Biochemist: The target is an ASCH domain-containing protein from Methanobrevibacter: MSYKVDKPVNVIKFHKKYYLKMLNGDKTQTMRLARKRLDVKENDIVTAVFPGWDKTLKIKILKIGYKQAKSITDDDAKREGFLTKEGLLNDLKGFYPNMDKWDRLYYYRFKVL

The starting nanobody, numbered sequentially along its chain, is: EVQLVESGGGLVQPGGSLRLSCAASGFTFSDYFMSWVRQAPGKGLEWIGVILDKGGAIYNPSLKSLVTISRDNSKNTLYLQMNSLRAEDTATYYCARHSEESDGVRIGSLDIWGQGTTVTVSS

Predicted complex (target, then binder):
């Protein structure tokens, strides 16, 4: 079936463990493997949803970028709501067990509205 | 067999109301986000909204005041209530299931579709 979405519903899934970090401003970035790239643009207003939970947040996409896992920094970790890049890398490997340092990720920086 | 079956379509006069149903079988309905999508004759697909597994719904902003999506997980059924129908609401209406593997909610994440039910709004 060929798709053409006249007025798309802008929704991104997040694990519910991130809800309070996002609400409190501690998490302002999400990283996704390149094969899981989100269909969003800078300045989009998106609804963050949390499967298994009925809470939502409105977020505005501020910046989209691209890097290899080996290039993840402590600044990325801070934006993701972690103290160190090792903490962020462990969290990413929980979602992507086969990820290695050469894998490419999109990062999406946002603010909760 | 995973299956979605829409019902409730038909002919309705302008200003009327209609409730569509979608019966789900062959999967754990309560685990999945579900959507309604419509296609007017000769037009592309238009996403109406998505309903979360726990029942909150997020709508296409242009349709928000005209439609209500609900679900009854105990009956494996998805609903679309439409009010104040106009000729431009004439379309085939599809219910569809979102893949759990997709991080976004978009038409490409809809992995199972019903055959559709036709709504005609005409005097």
């Amino acid at each position: 079936m060929s798709y053409k979405v006249d007025k798309p519903v802008n929704v991104i899934k997040f694990h519910k463990k991130y809800y309070l970090k996002m609400l409190n401003g501690d998490k302002t970035q999400t990283m996704r493997l390149a094969r899981k790239r989100l269909d969003v643009k800078e300045n989009d207003i998106v609804t963050a949803v949390f499967p298994g939970w009925d809470k939502t947040l409105k977020i505005k996409i501020l910046k989209i970028g691209y890097k290899q896992a080996k290039s993840i920094t402590d600044d990325d970790a801070k934006r993701e709501g972690f103290l160190t890049k090792e903490g962020l890398l462990n969290d990413l490997k929980g979602f992507y067990p086969n990820m290695d340092k050469w894998d490419r990720l999109y990062y999406y920086r946002f603010k909760v509205l | 067999e995973v299956q979605l079956v829409e019902s409730g379509g038909g002919l309705v006069q302008p200003g009327g109301s209609l409730r569509l149903s979608c019966a789900a079988s062959g999967f754990t309905f309560s685990d999945y986000f579900m959507s309604w999508v419509r296609q007017a004759p000769g037009k592309g697909l238009e996403w109406i909204g998505v309903i979360l597994d726990k029942g909150g719904a997020i709508y296409n902003p242009s349709l928000k005041s005209l439609v209500t999506i609900s679900r009854d997980n105990s009956k494996n059924t998805l609903y679309l209530q439409m009010n104040s129908l106009r000729a431009e609401d004439t379309a085939t209406y599809y219910c569809a299931r979102h893949s759990e593997e997709s991080d976004g909610v978009r038409i490409g994440s809809l992995d199972i579709w019903g055959q559709g039910t036709t709504v005609t709004v005409s005097s």

Structural biologist: All structures and binding effects here are computed, not measured.

Biochemist: What does Ile58Thr/Gly104Tyr do to the nanobody?

Structural biologist: It is computed to be unfavorable, so the start remains our reference. Ile58 in CDR2 rests against target Val9, Val11 and Thr47, while Gly104 in CDR3 grazes target Val11, Lys13 and Leu38. The mutant cannot be placed reliably, and either replacement could be responsible.

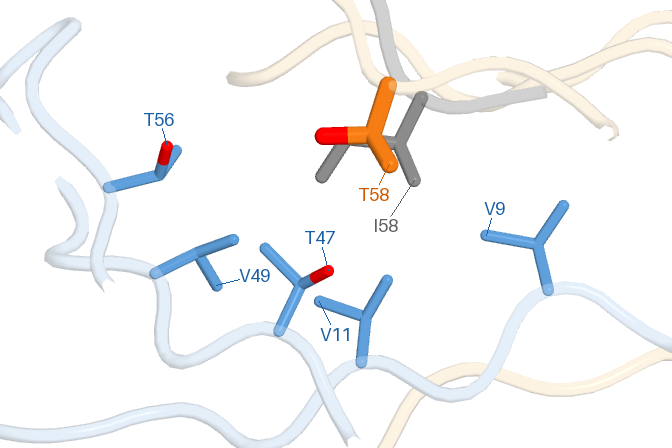
Ile58Thr, old side chain gray and new orange, with target Val9, Val11, Thr47 and neighbors in blue. Throughout, dashed lines are the polar contacts of just the one model drawn; the text goes by what most predictions agree on, which may be fewer bonds.

Biochemist: What about His98Val?

Structural biologist: The modelled interface improves, making this the reference. His98 in CDR3 has no consistent contact, and valine only brushes target Lys13. Binder Arg106, however, gains packing and a salt bridge with target Asp39, suggesting an indirect effect through loop shape.

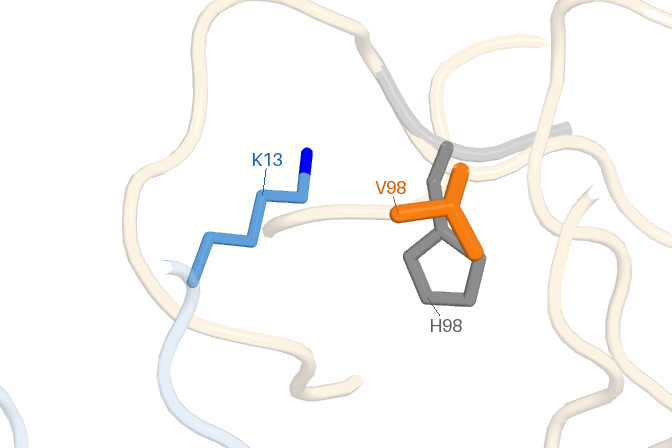
His98Val beside target Lys13.

Biochemist: And Ile58Thr alone?

Structural biologist: That mutant is predicted to bind much more weakly than the reference, with no dependable pose. Threonine is shorter and more polar than isoleucine, so it probably covers target Val9, Val11 and Thr47 poorly.

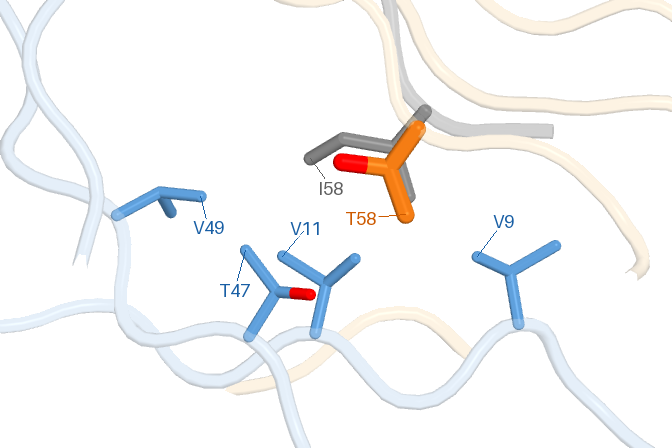
Ile58Thr with target Val9, Val11, Thr47 and Val49.

Biochemist: How does Ser99Tyr fare in CDR3?

Structural biologist: The modelled interface deteriorates sharply. Ser99 hydrogen-bonds to target Lys13 through its backbone, and the mutant has no credible placement. Tyrosine has the same backbone atoms, but its large ring may disturb the loop that positions them.

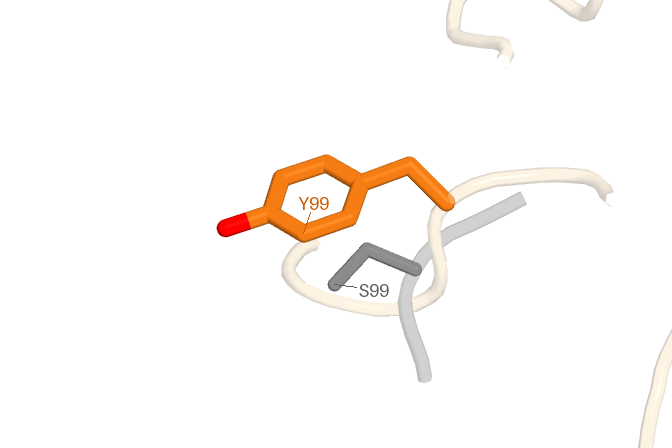
Ser99Tyr, with no target residue near enough to show.

Biochemist: What happens with Phe33Gln in CDR1?

Structural biologist: It is computed to be strongly unfavorable. The phenyl ring lies against target Lys13, Val49 and Pro51, and with glutamine the docking becomes uncertain. A flexible amide is probably a poor substitute for that broad nonpolar face.

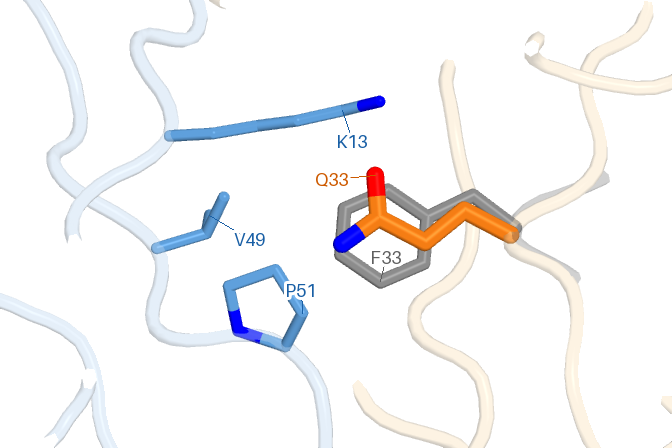
Phe33Gln with target Lys13, Val49 and Pro51.

Biochemist: And Ser99Asp?

Structural biologist: Predicted binding is essentially unchanged, so the reference keeps serine. Aspartate preserves the backbone hydrogen bond to target Lys13. The serine hydroxyl appears dispensable, and a compact acidic group fits.

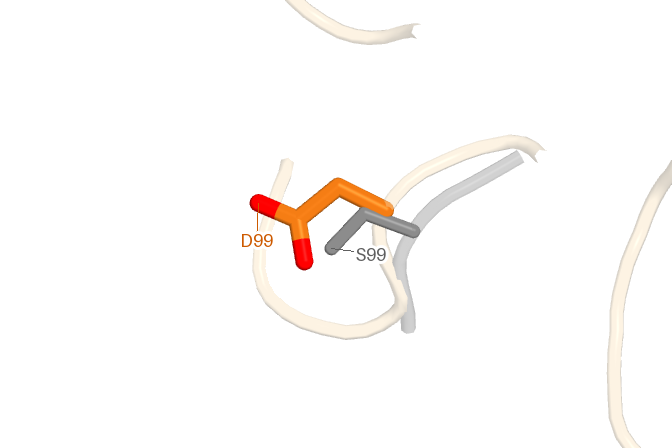
Ser99Asp, with no target residue within drawing range.

Biochemist: What comes of Ile58Tyr/Tyr59Ile in CDR2?

Structural biologist: The pair is predicted to bind far more weakly. Ile58 covers target Val9, Val11 and Thr47, whereas Tyr59 only skims Val9, and the mutant finds no convincing pose. Tyrosine at 58 might crowd that patch, but neither replacement is examined alone.

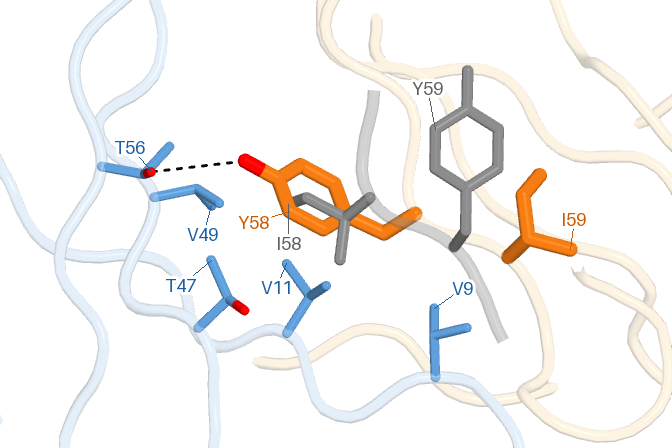
Ile58Tyr/Tyr59Ile near target Val9, Val11 and Thr47.

Biochemist: How about Leu52Glu, in the same loop?

Structural biologist: The modelled interface deteriorates severely. Leucine makes a hydrophobic contact with target Val49, and glutamate leaves the complex poorly defined. Burying a carboxylate against valine would likely cost hydration with little in return.

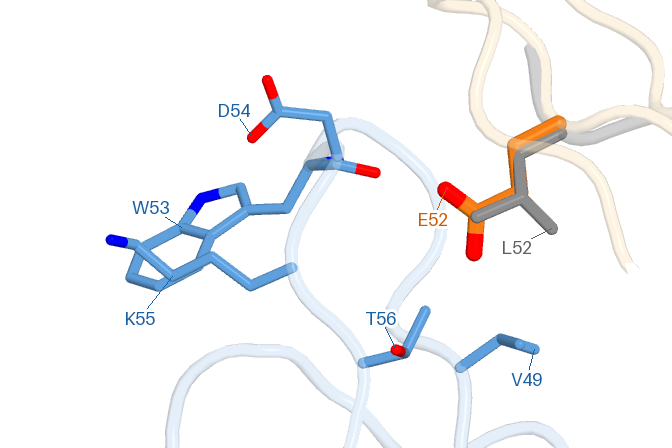
Leu52Glu laid onto the reference pose, near target Val49, Trp53 and Asp54.

Biochemist: What does Phe33His give?

Structural biologist: Histidine is computed to be highly unfavorable, yielding no trustworthy pose. Alongside the glutamine result, this suggests that target Lys13, Val49 and Pro51 suit a hydrophobic ring, and that a smaller, polar ring is insufficient.

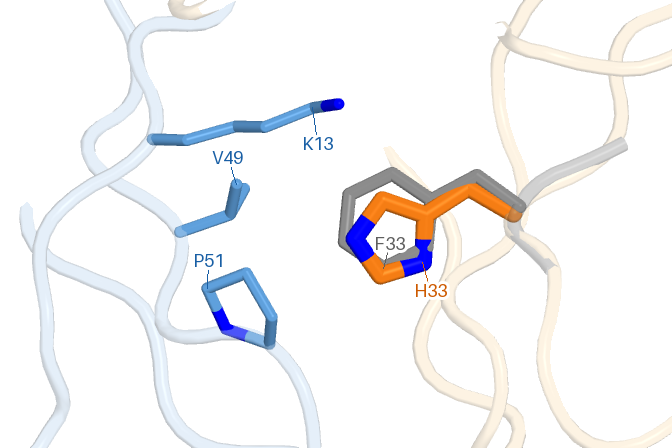
Phe33His with target Lys13, Val49 and Pro51.

Biochemist: And Ser102Ala in CDR3?

Structural biologist: It is computed to be about neutral, and the reference stands. The hydrogen bond to target Lys13 uses the binder's backbone, so alanine retains it. Binder Leu45 loses contact with target Tyr3 and Lys4, and binder Arg106 stops packing against target Asp39, apparently at little cost.

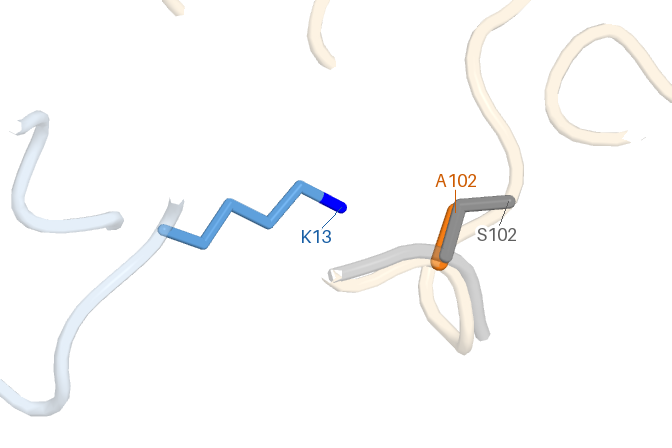
Ser102Ala beside target Lys13.

Biochemist: What about Ser99Ile?

Structural biologist: This mutant is predicted to bind much more weakly, and its position is too uncertain to assign the backbone bond to target Lys13. With aspartate tolerated but neither tyrosine nor isoleucine, the loop seems to need something small and polar here.

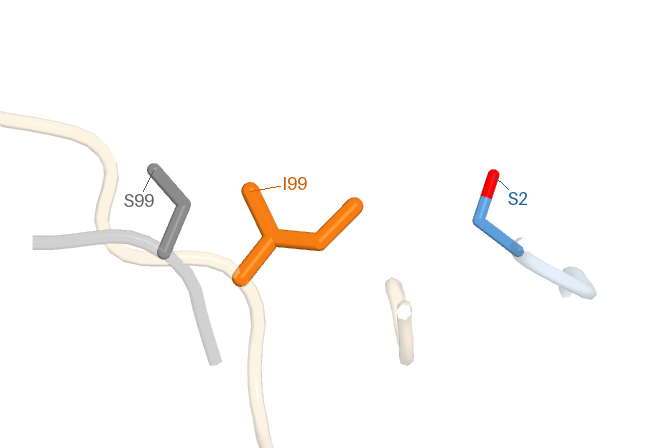
Ser99Ile with target Ser2.

Biochemist: How does Asp103Thr compare?

Structural biologist: The modelled interface deteriorates greatly. Asp103 in CDR3 pairs backbone to backbone with target Lys13, forms salt bridges with target Arg32 and Lys36, and leans on that same Lys36. Neutral threonine cannot form those bridges, which may explain why no reliable pose emerges.

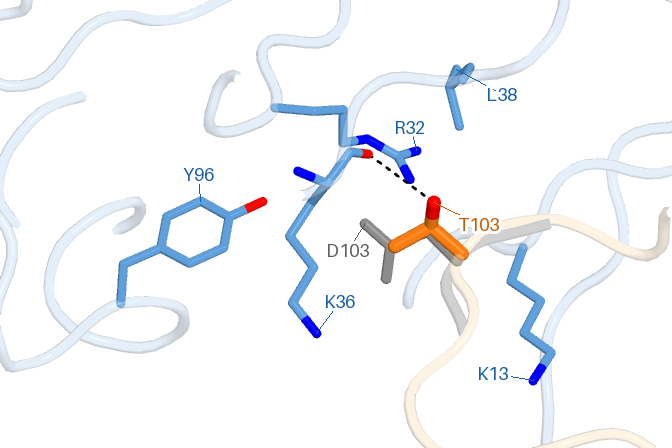
Asp103Thr near target Lys13, Arg32 and Lys36.

Biochemist: What is the effect of Lys54Leu/Val98Gln?

Structural biologist: The pair is computed to be favorable and becomes the reference. Leu54 in CDR2 touches target Gly52, Trp53 and Asp54 just as lysine does, while Gln98 gives up valine's faint contact with target Lys13. Framework Asn60 and Pro61 now meet target Pro8.

Meanwhile, binder Leu45 loses its backbone bond to target Lys4, binder Asp103 its salt bridge to target Lys36, and binder Arg106 its packing against target Asp39. These mixed changes do not clearly explain the gain, and neither replacement can take sole credit.

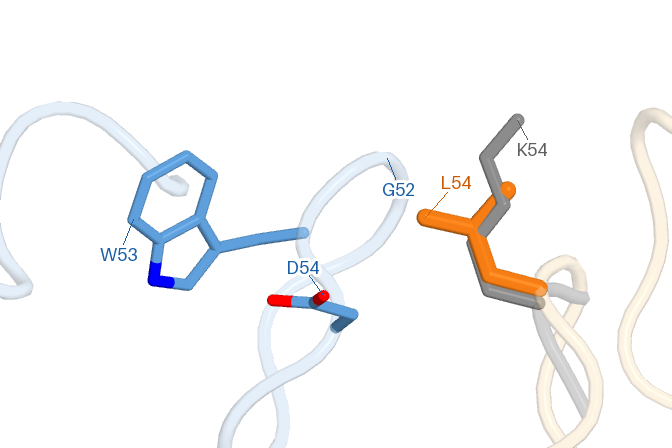
Lys54Leu with target Gly52, Trp53 and Asp54.

Biochemist: And Gly104Glu?

Structural biologist: It is predicted to bind far more tightly and is carried forward as the reference. Glycine scarcely reaches target Val11 and Ile12, whereas glutamate lies against target Ile12, Leu38 and Asp39 and hydrogen-bonds to the Asp39 backbone. It probably fills unused space while anchoring its polar tip. Binder Asp103 also regains its salt bridge with target Lys36, although binder Arg106 now sits near the similarly charged target Lys7.

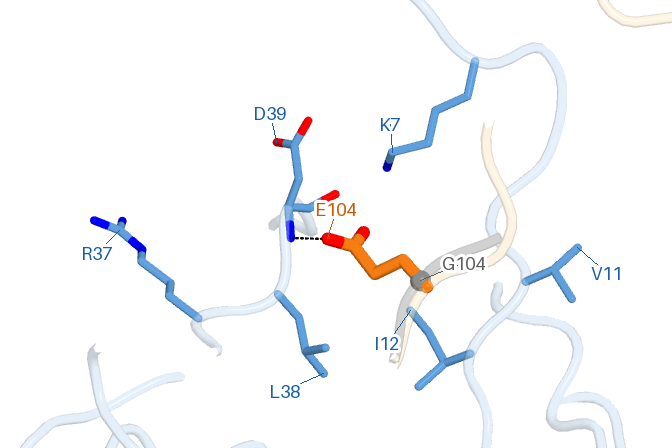
Gly104Glu near target Ile12, Leu38 and Asp39.

Biochemist: What does Glu104Trp do?

Structural biologist: It is computed to be very unfavorable. Tryptophan still touches target Leu38 and Asp39, but loses Ile12 and the backbone hydrogen bond. Framework Trp47 and Asn60 also lose target Pro8, and framework Pro61 loses target Val9, suggesting that the bulky ring shifts the nanobody. A new bond from binder Arg106 to the target Asp39 backbone does not compensate.

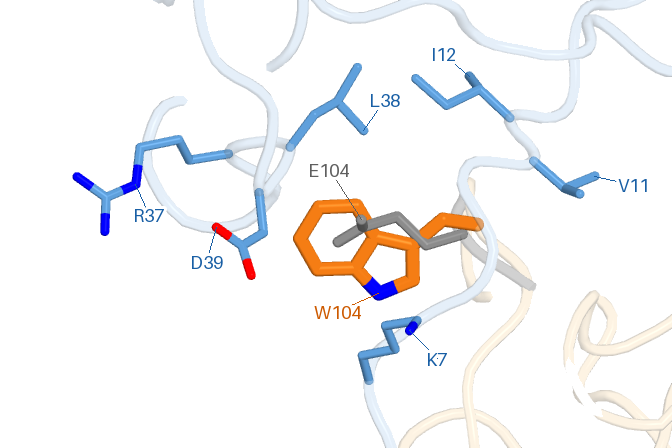
Glu104Trp near target Ile12, Leu38 and Asp39.

Biochemist: How about Arg106Gly in CDR3?

Structural biologist: The modelled interface holds about level, and arginine stays in the reference. Arg106 forms a salt bridge with target Asp39 but also lies against positively charged target Lys7, while glycine makes no lasting contact. Losing an attraction and a repulsion together may roughly cancel.

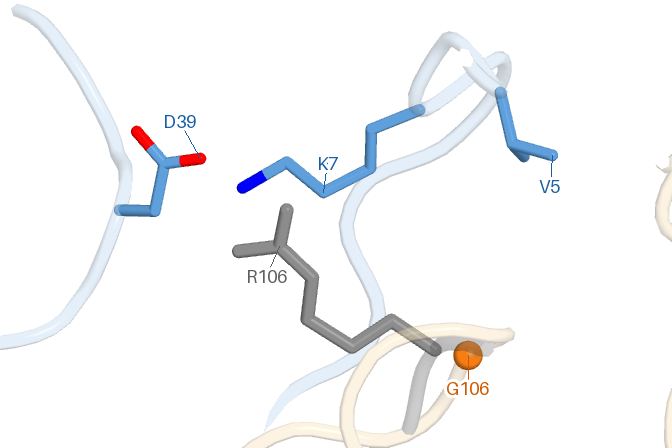
Arg106Gly with target Val5, Lys7 and Asp39.

Biochemist: And Glu104Thr?

Structural biologist: The mutant is predicted to bind more weakly. Threonine keeps the contacts with target Ile12 and Asp39, including the backbone hydrogen bond, but misses Leu38. Binder Asp103 loses its salt bridge to target Lys36, though the charge conflict between binder Arg106 and target Lys7 also disappears. Glutamate's longer reach seems to matter.

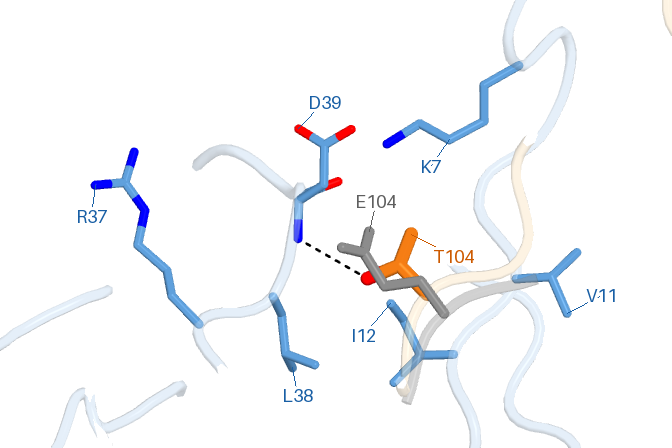
Glu104Thr near target Ile12, Leu38 and Asp39.

Biochemist: What happens with Asp53Leu/Glu100Met?

Structural biologist: The modelled interface deteriorates sharply. Asp53 in CDR2 touches target Pro51 and hydrogen-bonds to the target Gly52 backbone, whereas leucine bonds through its own backbone to target Asp54. Binder Leu52, Leu54 and Gly55 also make new contacts with that aspartate, while Leu52 leaves target Val49 and Leu54 leaves target Gly52 and Trp53. Position 100 in CDR3 only grazes target Lys13 either way. A displaced CDR2 is the likely cause, though the replacements are not separated.

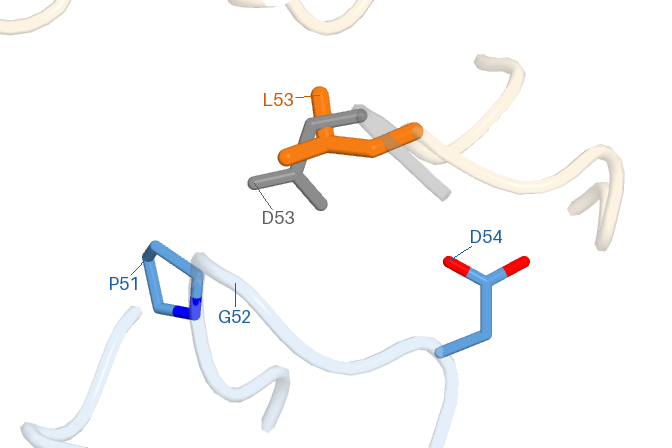
Asp53Leu with target Pro51, Gly52 and Asp54.

Biochemist: Which design comes out best overall?

Structural biologist: Lys54Leu/His98Gln/Gly104Glu has a confidently modelled interface and is predicted to bind far more tightly than the start: EVQLVESGGGLVQPGGSLRLSCAASGFTFSDYFMSWVRQAPGKGLEWIGVILDLGGAIYNPSLKSLVTISRDNSKNTLYLQMNSLRAEDTATYYCARQSEESDEVRIGSLDIWGQGTTVTVSS

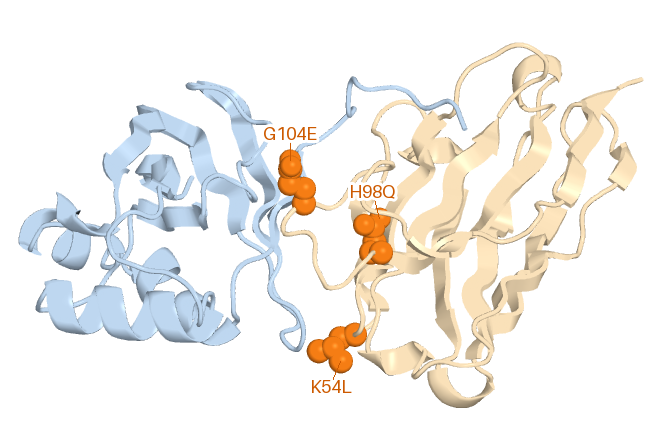
The final complex, target pale blue and binder pale orange, with side chains that differ from the start as orange spheres.

Biochemist: What does this target want from a binder?

Structural biologist: The predictions favor hydrophobic side chains over the target's strands: binder Phe33 and Leu52 around target Val49, and binder Ile58 on target Val11 and Thr47. In CDR3, they favor Asp103 bridging target Arg32 and Lys36, and the long, slender Glu104 reaching target Ile12, Leu38 and the Asp39 backbone. That loop also bonds through its own backbone to target Val11, Lys13 and Lys36, and appears to need a small polar residue at 99.

Binder Leu54 and Gln98 are supported as a pair, and keeping Asp53 looks prudent, while 102 tolerates alanine and 106 glycine. The predictions argue against polar replacements at 33, 52 or 58, bulk at 99, threonine at 103, and trading glutamate at 104 for a large ring or a shorter side chain.